The target is a DUF1566 domain-containing protein from Paracoccaceae, possibly a single domain of it: MLLARKPFKKLNDYKAIVCAFAFLAPSTHAVSANSSKTYFSKGPVAVDVMEGLEWMRCSIGQVWSDETCVGEPMQLHYAAISVVLERTLASSGEGWRLPTRKELIALIETNDEPPMINAKYFPATYAGSYWTADKNRFLANGHWVVNFYTGHSYGRAANTQSFAIRLVKDR

The starting design is an 80-residue minibinder: MSEEELKYIVELVTKVLREKKPDYKFKTEEQLEKFKKDVKKFVEEAEKEMEKEMPDEFTEDDLEEFMDILRNLYEDVENQ

Co-folded model of the target and the binder:
């Protein structure tokens, strides 16, 4: 409703945007999403029962060994992700996918030191940006990433940049 | 977009950001002017993209994404 179709009244358009921002502002003071989150550990998989999700505990490029993730996370161009997903499906027989922006943000936890994630469940997480499945719908060539060093999402990532990958699947 | 509209948008975005972190404040006038320029560029690009797709309405998720981009722009200016 806030961005009407043609023709737009210039002043009315910005008032609608302003009303939408005002609508969201009170909700941003509710900090229920800042609570530390627990998972059920299934070896290399962390299960989010509430959201019906299963997470790979290691980043792509690492190996689950001795209750932790060993090796360096790979950082890949966006175009390489389809190959990663195809290989993961072939080896596991399961529909692993990129997380959405909201799903990956839900892993963020504020720590005294990066990475901003619960290392009990996600050990050796790269303290940097991870790809999401979400394209920026407001910009022609932007993609969303989540940066676990800062604990913020960024919507202006270019496909030519290289970032880490954590996969998720629906239960 | 007019300078009056830009000023209005920038003021409201700043208010929303300060509700979450009250010390959100640019240290110099140059930072504020850069933020205004970056916001103007983003809003104009977003308007063009929305004209192509012509969405019927914004969802709450759309608004959250829009606000996160504005936060990205603010933090980029703050950190240089």
């Amino acid at each position: 409703m806030l961005l009407a179709r043609k023709p737009f009244k210039k002043l009315n358009d910005y008032k609608a945007i302003v009303c939408a921002f005002a609508f969201l502002a009170p909700s941003t003071h509710a900090v229920s999403a800042n609570s530390s989150k627990t998972y059920f550990s299934k070896g290399p998989v962390a299960v989010d029962v509430m959201e019906g999700l299963e997470w790979m505990r290691c980043s792509i490029g690492q190996v689950w060994s001795d209750e932790t993730c060993v090796g360096e996370p790979m950082q890949l161009h966006y175009a390489a992700i389809s190959v990663v997903l195809e290989r993961t499906l072939a080896s596991s027989g399961e529909g692993w996918r990129l997380p959405t922006r909201k799903e990956l943000i839900a892993l963020i936890e504020t720590n005294d030191e990066p990475p901003m994630i619960n290392a009990k469940y996600f050990p050796a997480t790269y303290a940097g940006s991870y790809w999401t499945a979400d394209k920026n719908r407001f910009l022609a060539n932007g993609h969303w990433v989540v940066n676990f060093y800062t604990g913020h999402s960024y919507g202006r990532a270019a496909n030519t940049q290289s970032f880490a990958i954590r996969l998720v699947k629906d239960r | 977009m007019s300078e009056e509209e830009l000023k209005y948008i920038v003021e409201l975005v700043t208010k929303v950001l300060r509700e979450k972190k009250p010390d959100y404040k640019f240290k110099t006038e140059e930072q504020l002017e850069k933020f205004k320029k970056d916001v103007k560029k983003f809003v104009e690009e977003a308007e063009k993209e929305m004209e192509k797709e012509m969405p019927d309405e914004f969802t709450e998720d759309d608004l959250e994404e829009f606000m996160d981009i504005l936060r990205n722009l603010y933090e980029d200016v703050e950190n240089q």

The site combines a helical stretch of the target, from Tyr14 to Leu24, with a loop carrying Arg137, Phe138 and Leu139. Nearby lie the target's Arg101, Trp144 and Ser153 to Arg156. The binder has three helices: helix 1 meets the helical stretch, helix 2 reaches Tyr14 and the loop, and helix 3 runs across the site. All structures and outcomes here come from computational prediction, not from experiment.

The first design carries E19R, F58K and E65M, and is predicted to bind worse than the start. It has no reliable placement, so only the old contacts offer clues. Binder Phe58 lay against target Phe138, and Glu65 paired with target Arg101 beside Trp144, while Glu19 was peripheral. Losing an aromatic contact and a salt bridge together could account for the drop.

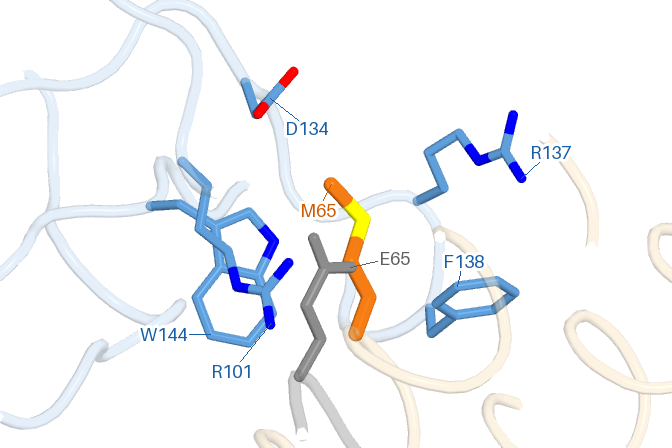
E65M near target Arg101, Arg137 and Trp144, with the old side chain gray, the new one orange and target residues blue. In every panel, a dashed line is a polar contact in that particular model; the text goes by what most predictions agree on, which may be fewer bonds.

Combining K20Q, D56E and F66I is predicted to stabilize the complex, and this design becomes the current lead. In helix 1, Gln20 hydrogen-bonds to target His29, which the lysine only grazed. Ile66 in helix 3 keeps the contact with target Phe138, so an aromatic ring seems unnecessary there, and loop residue 56 stays marginal. The hydrogen bond may contribute, though some helix 1 packing against target Tyr14 and Val18 is lost.

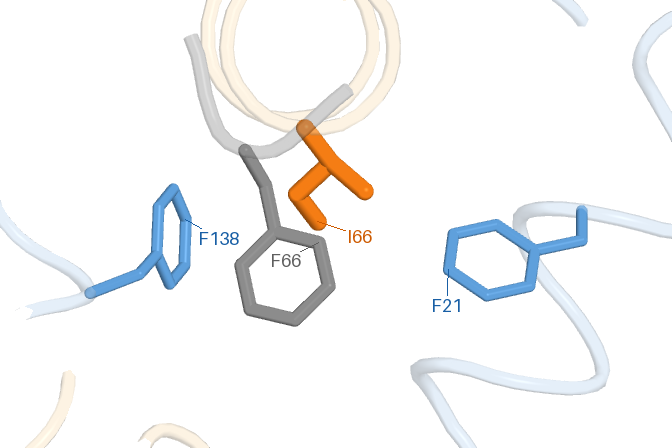
F66I with target Phe21 and Phe138.

With I9F, E49Q and L73I, predicted binding is far better, and all three pass into the current lead. The binder shifts on the target. Phe9 in helix 1 spans target Tyr14 and Val18, where isoleucine reached only Val18. Ile73 in helix 3 settles against target Arg156, which leucine merely brushed, and Gln49 in helix 2 keeps the contacts with target Phe138 and Ala140. Fuller packing at both sides of the site is a plausible cause.

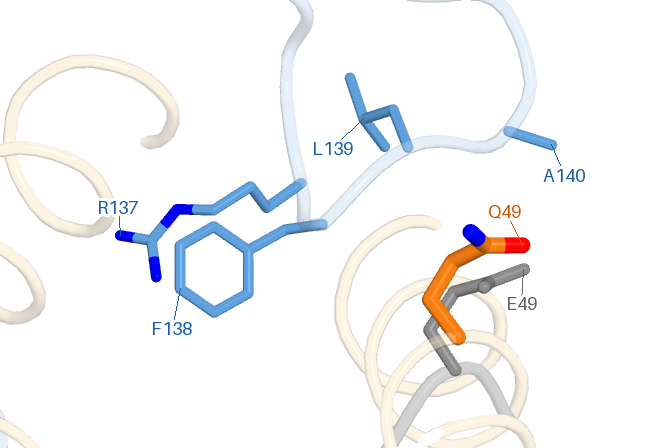
E49Q beside target Phe138, Leu139 and Ala140, with the old binder laid onto the new pose.

E19R, Q49K and M67L together leave predicted binding about the same, so the current lead stays. Lys49 gains hydrogen bonds to the backbone of target Asn136, Arg137 and Leu139, and Arg19 finds target Ser27. Leu67 rests on target Phe21 as methionine did. The added contacts bring no net benefit, perhaps because exposed polar groups give up bonds to water to make them.

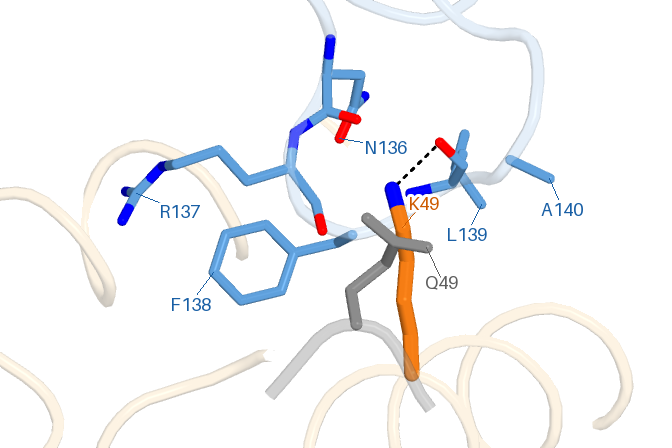
Q49K along the target loop from Asn136 to Ala140.

The pair E47M and P55R is predicted to bind better and is carried forward. Glu47 in helix 2 hardly reached target Tyr14, whereas Met47 lies against both Tyr14 and Ile17, a greasy surface suited to a flexible nonpolar chain. Helix 1 also gains contacts with target Val18, Phe21 and Ala22. Arg55, in a loop, sits near the like-charged target Arg137, so the methionine is the likelier contributor, though neither is tried alone.

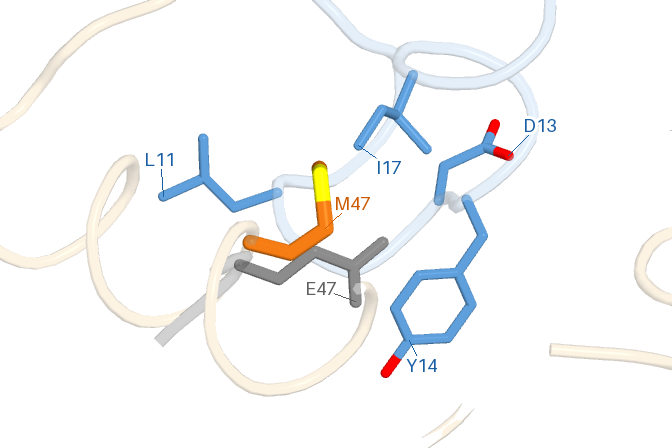
E47M near target Leu11, Tyr14 and Ile17, with the old binder laid onto the new pose.

A design with E44M, E56Y and L70M is predicted to destabilize the complex greatly. Its position on the target is uncertain. In the current lead, Leu70 in helix 3 contacts target Phe21, while Glu44 skims target Tyr14 and Glu56 skims Pro7 and Phe8. Disturbed packing at Phe21 or the loss of two surface charges could be responsible.

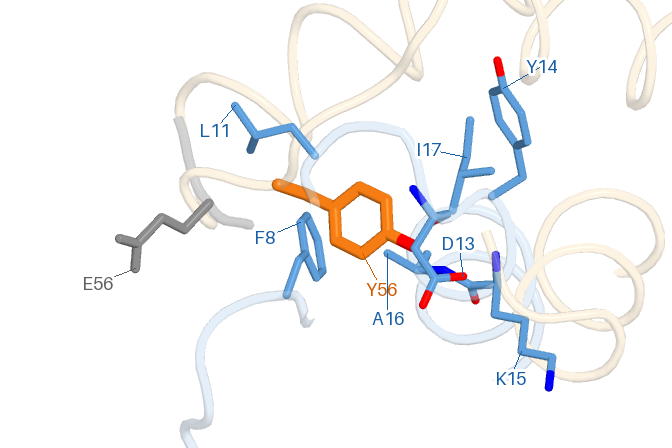
E56Y near target Phe8, Leu11 and Tyr14, with the variant laid onto the earlier design's pose.

For E57G with R71V, the prediction is much worse binding, and no dependable complex emerges. Arg71 in helix 3 had leaned on target His152, and Glu57 had no lasting target contact. Valine is short and a poor helix former, and glycine loosens a loop, so the damage may lie partly in the binder's own shape.

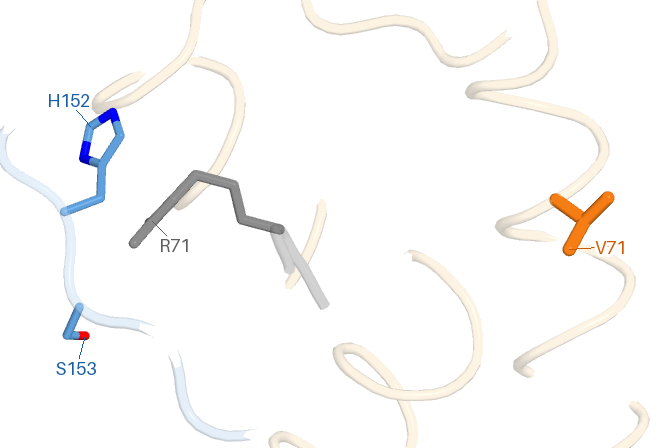
R71V near target His152 and Ser153, with the variant laid onto the earlier design's pose.

E19D and E56D are predicted to destabilize the complex by a large margin. Both keep the charge and shorten the side chain. Residue 19 has no stable target contact either way, and Asp56, the starting residue restored, meets target Lys9 in place of faint contacts with Pro7 and Phe8. These contacts do not explain the loss.

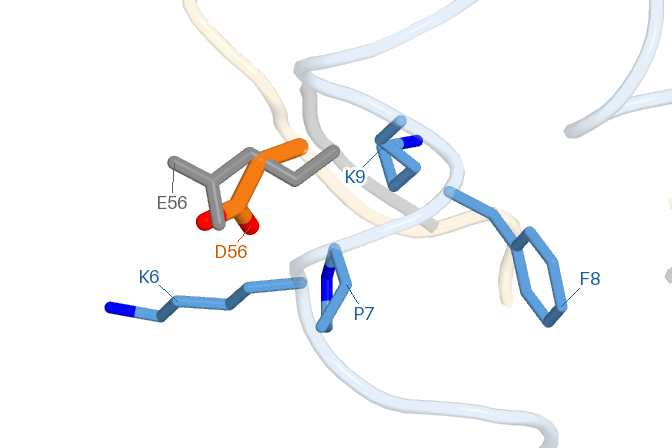
E56D beside target Pro7, Phe8 and Lys9.

E44D with E57Q makes little difference to predicted binding and is not kept. Asp44 in helix 2 hydrogen-bonds to target Tyr14 and sits more closely against it than the glutamate did, while Gln57 stays clear of the target. Both positions appear to tolerate these mild polar substitutions.

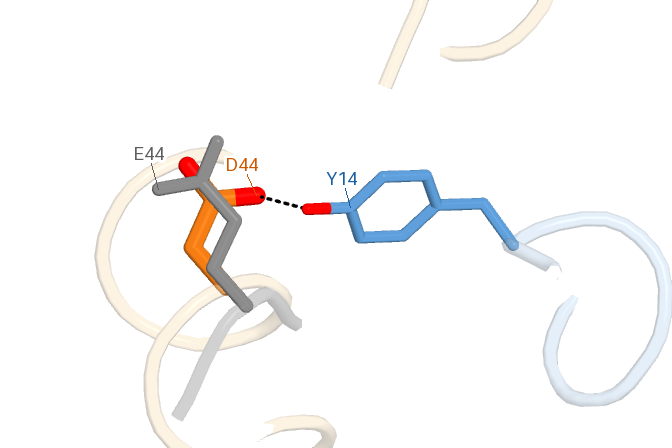
E44D with target Tyr14.

The design bearing D61Y and M67W is predicted to bind worse. Both mutations are in helix 3. Tyr61 gives up the aspartate's salt bridge to target Lys102 and makes only glancing contacts. Trp67 lies against target His29 instead of Phe21, and binder Leu12 loses target Phe21 and Ala22. The large ring may not fit where methionine did, though the missing charge pair could matter as well.

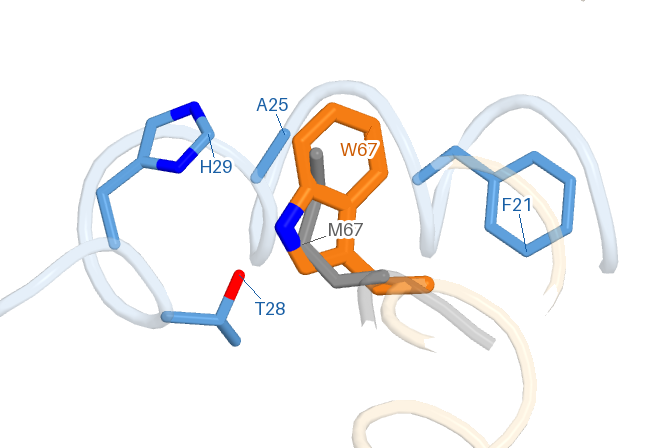
M67W among target Phe21, Ala25, Thr28 and His29.

Introducing E45R and A46R is predicted to destabilize the complex severely, leaving no trustworthy pose. Both helix 2 positions face the target loop: Glu45 touched Leu139 and hydrogen-bonded to the Ala140 backbone, and Ala46 sat against Phe138. Arginine probably cannot fit in the alanine's space, and both new charges approach a loop that already carries Arg137.

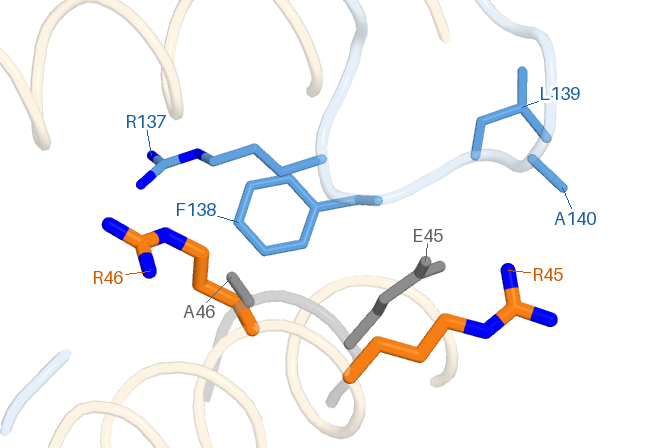
E45R and A46R facing target Arg137, Phe138, Leu139 and Ala140.

M47V and I66M give worse predicted binding. Val47 keeps target Tyr14 and Ile17 and adds Leu11, while Met66 keeps target Phe138 and trades Ile17 for Phe21. Elsewhere, binder Glu65 gains contacts, but Glu45 loses its hold on target Leu139 and Ala140, and binder Val13 leaves Phe21. Both replacements are nonpolar, so shape may be what matters, although the contacts give no clear verdict.

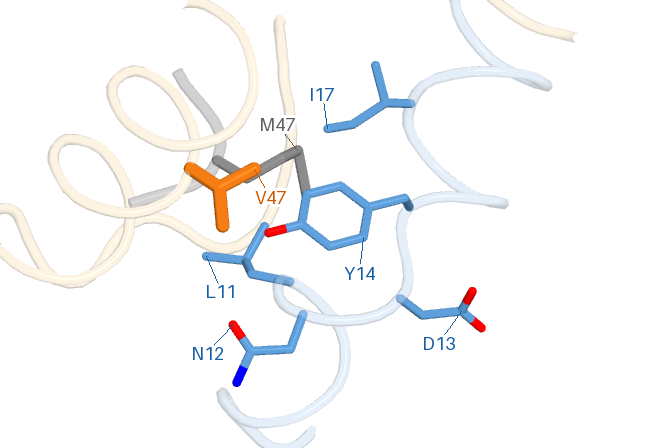
M47V near target Leu11, Tyr14 and Ile17.

With E56S and E57Y, the design is predicted to bind far worse and cannot be placed with confidence. These loop glutamates had little contact with the target, only Glu56 brushing Pro7 and Phe8, so the old interface does not explain the result. An effect on the loop's conformation is possible.

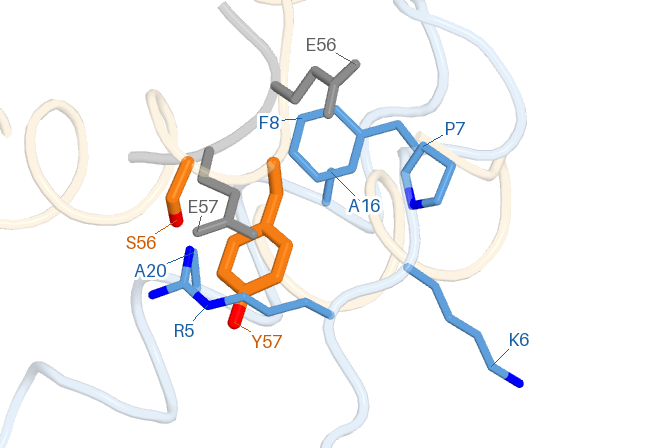
E57Y and E56S near target Arg5, Pro7 and Phe8, with the variant laid onto the earlier design's pose.

Pairing E44M with I73W is predicted to destabilize the complex sharply, and the binding mode is unresolved. Ile73 had fitted against target Arg156, where tryptophan may be too bulky. E44M, at the edge of target Tyr14, also featured in an earlier large loss, so it is equally suspect.

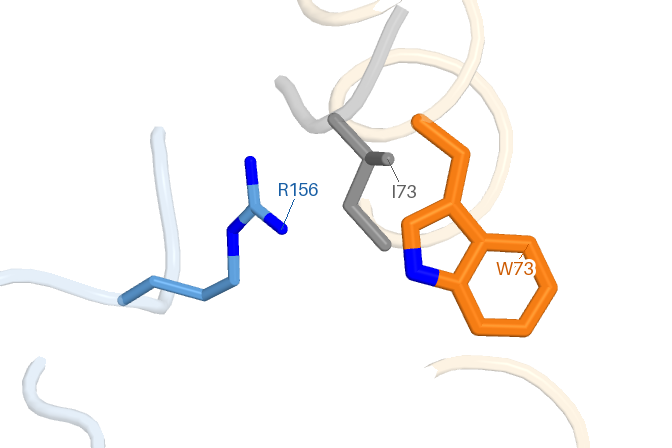
I73W with target Arg156.

Predicted binding is much worse for E5A with E51G, which yields no credible pose. Glu5 in helix 1 only skirted target Tyr14 and Lys15, and Glu51 had no steady partner on the target. Lost contacts explain little, but a glycine could weaken helix 2, which presents several interface residues.

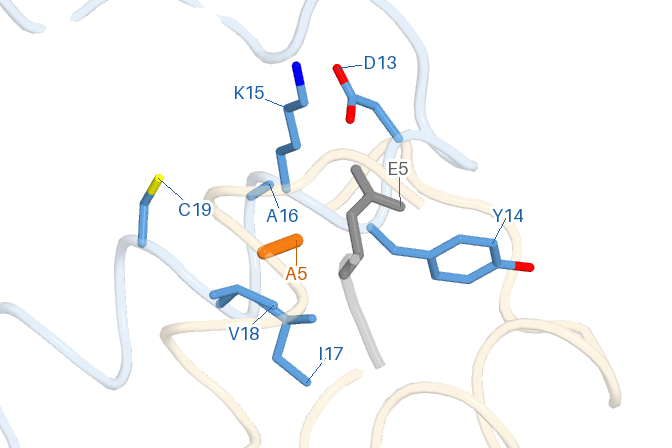
E5A near target Tyr14, Lys15 and Val18, with the variant laid onto the earlier design's pose.

M67L with I69T, both in helix 3, is predicted to stabilize the complex and gives the new current lead. Leu67 preserves the contact with target Phe21. Thr69 gives up the isoleucine's packing against target Phe138 and Trp144 and hydrogen-bonds to Asn136. Binder Glu65 now meets target Phe138 and bonds to the Arg137 backbone, while binder Asp68 and Arg71 lose target Ser153 and His152, respectively. The smaller, polar threonine may let the helix sit closer to the loop. M67L appeared earlier in a neutral design, which points toward I69T without isolating it.

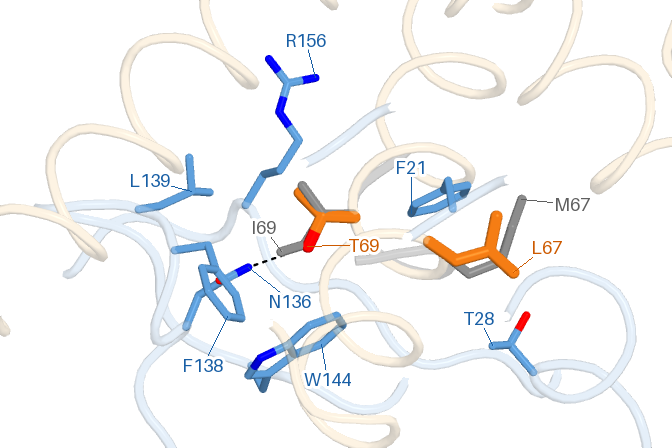
I69T and M67L with target Phe21, Asn136, Phe138 and Trp144.

This design is the best overall, with a confidently modelled interface and far better predicted binding than the start. It carries I9F, K20Q, E47M, E49Q, P55R, D56E, F66I, M67L, I69T and L73I: MSEEELKYFVELVTKVLREQKPDYKFKTEEQLEKFKKDVKKFVEEAMKQMEKEMREEFTEDDLEEILDTLRNIYEDVENQ

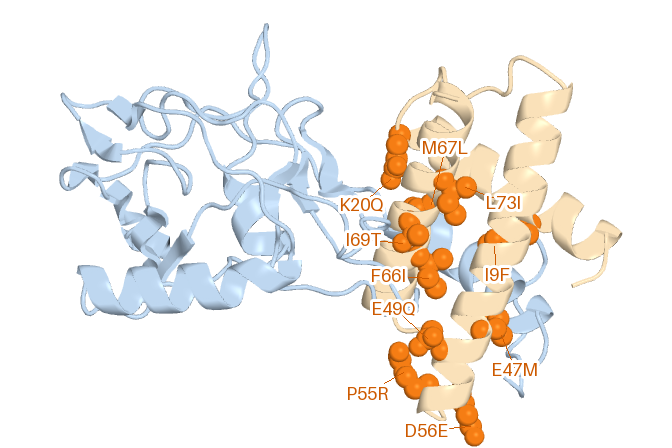
The final complex, with the target pale blue, the binder pale orange and side chains that differ from the start as orange spheres.

The predictions favor nonpolar cover over two parts of this target. Its Tyr14, Ile17, Val18 and Phe21 take an aromatic residue at binder position 9, methionine at 47 and leucines at 12, 63, 67 and 70. Its Phe138 is enclosed by binder Phe42, a small Ala46, Met50 and Ile66, with Ile66 bridging both patches.

Around these, the favored design places acids against the target's arginines: Asp62 and Glu65 at Arg137, Asp68 at Arg101, and Asp76 at Arg156, where Ile73 also rests. Binder Thr69, Asn72 and Glu45 supply hydrogen bonds to target Asn136, the Ser153 and Gly155 backbone, and the Ala140 backbone, respectively.

Every mutation was tried in combination, so the cautions are provisional. The predictions disfavor designs with arginines at binder positions 45 and 46, tryptophan at 67 or 73, methionine at 44, or glycine at 51 or 57. They also favor keeping Glu56, since every design that replaces it fares far worse despite its slight contact with the target.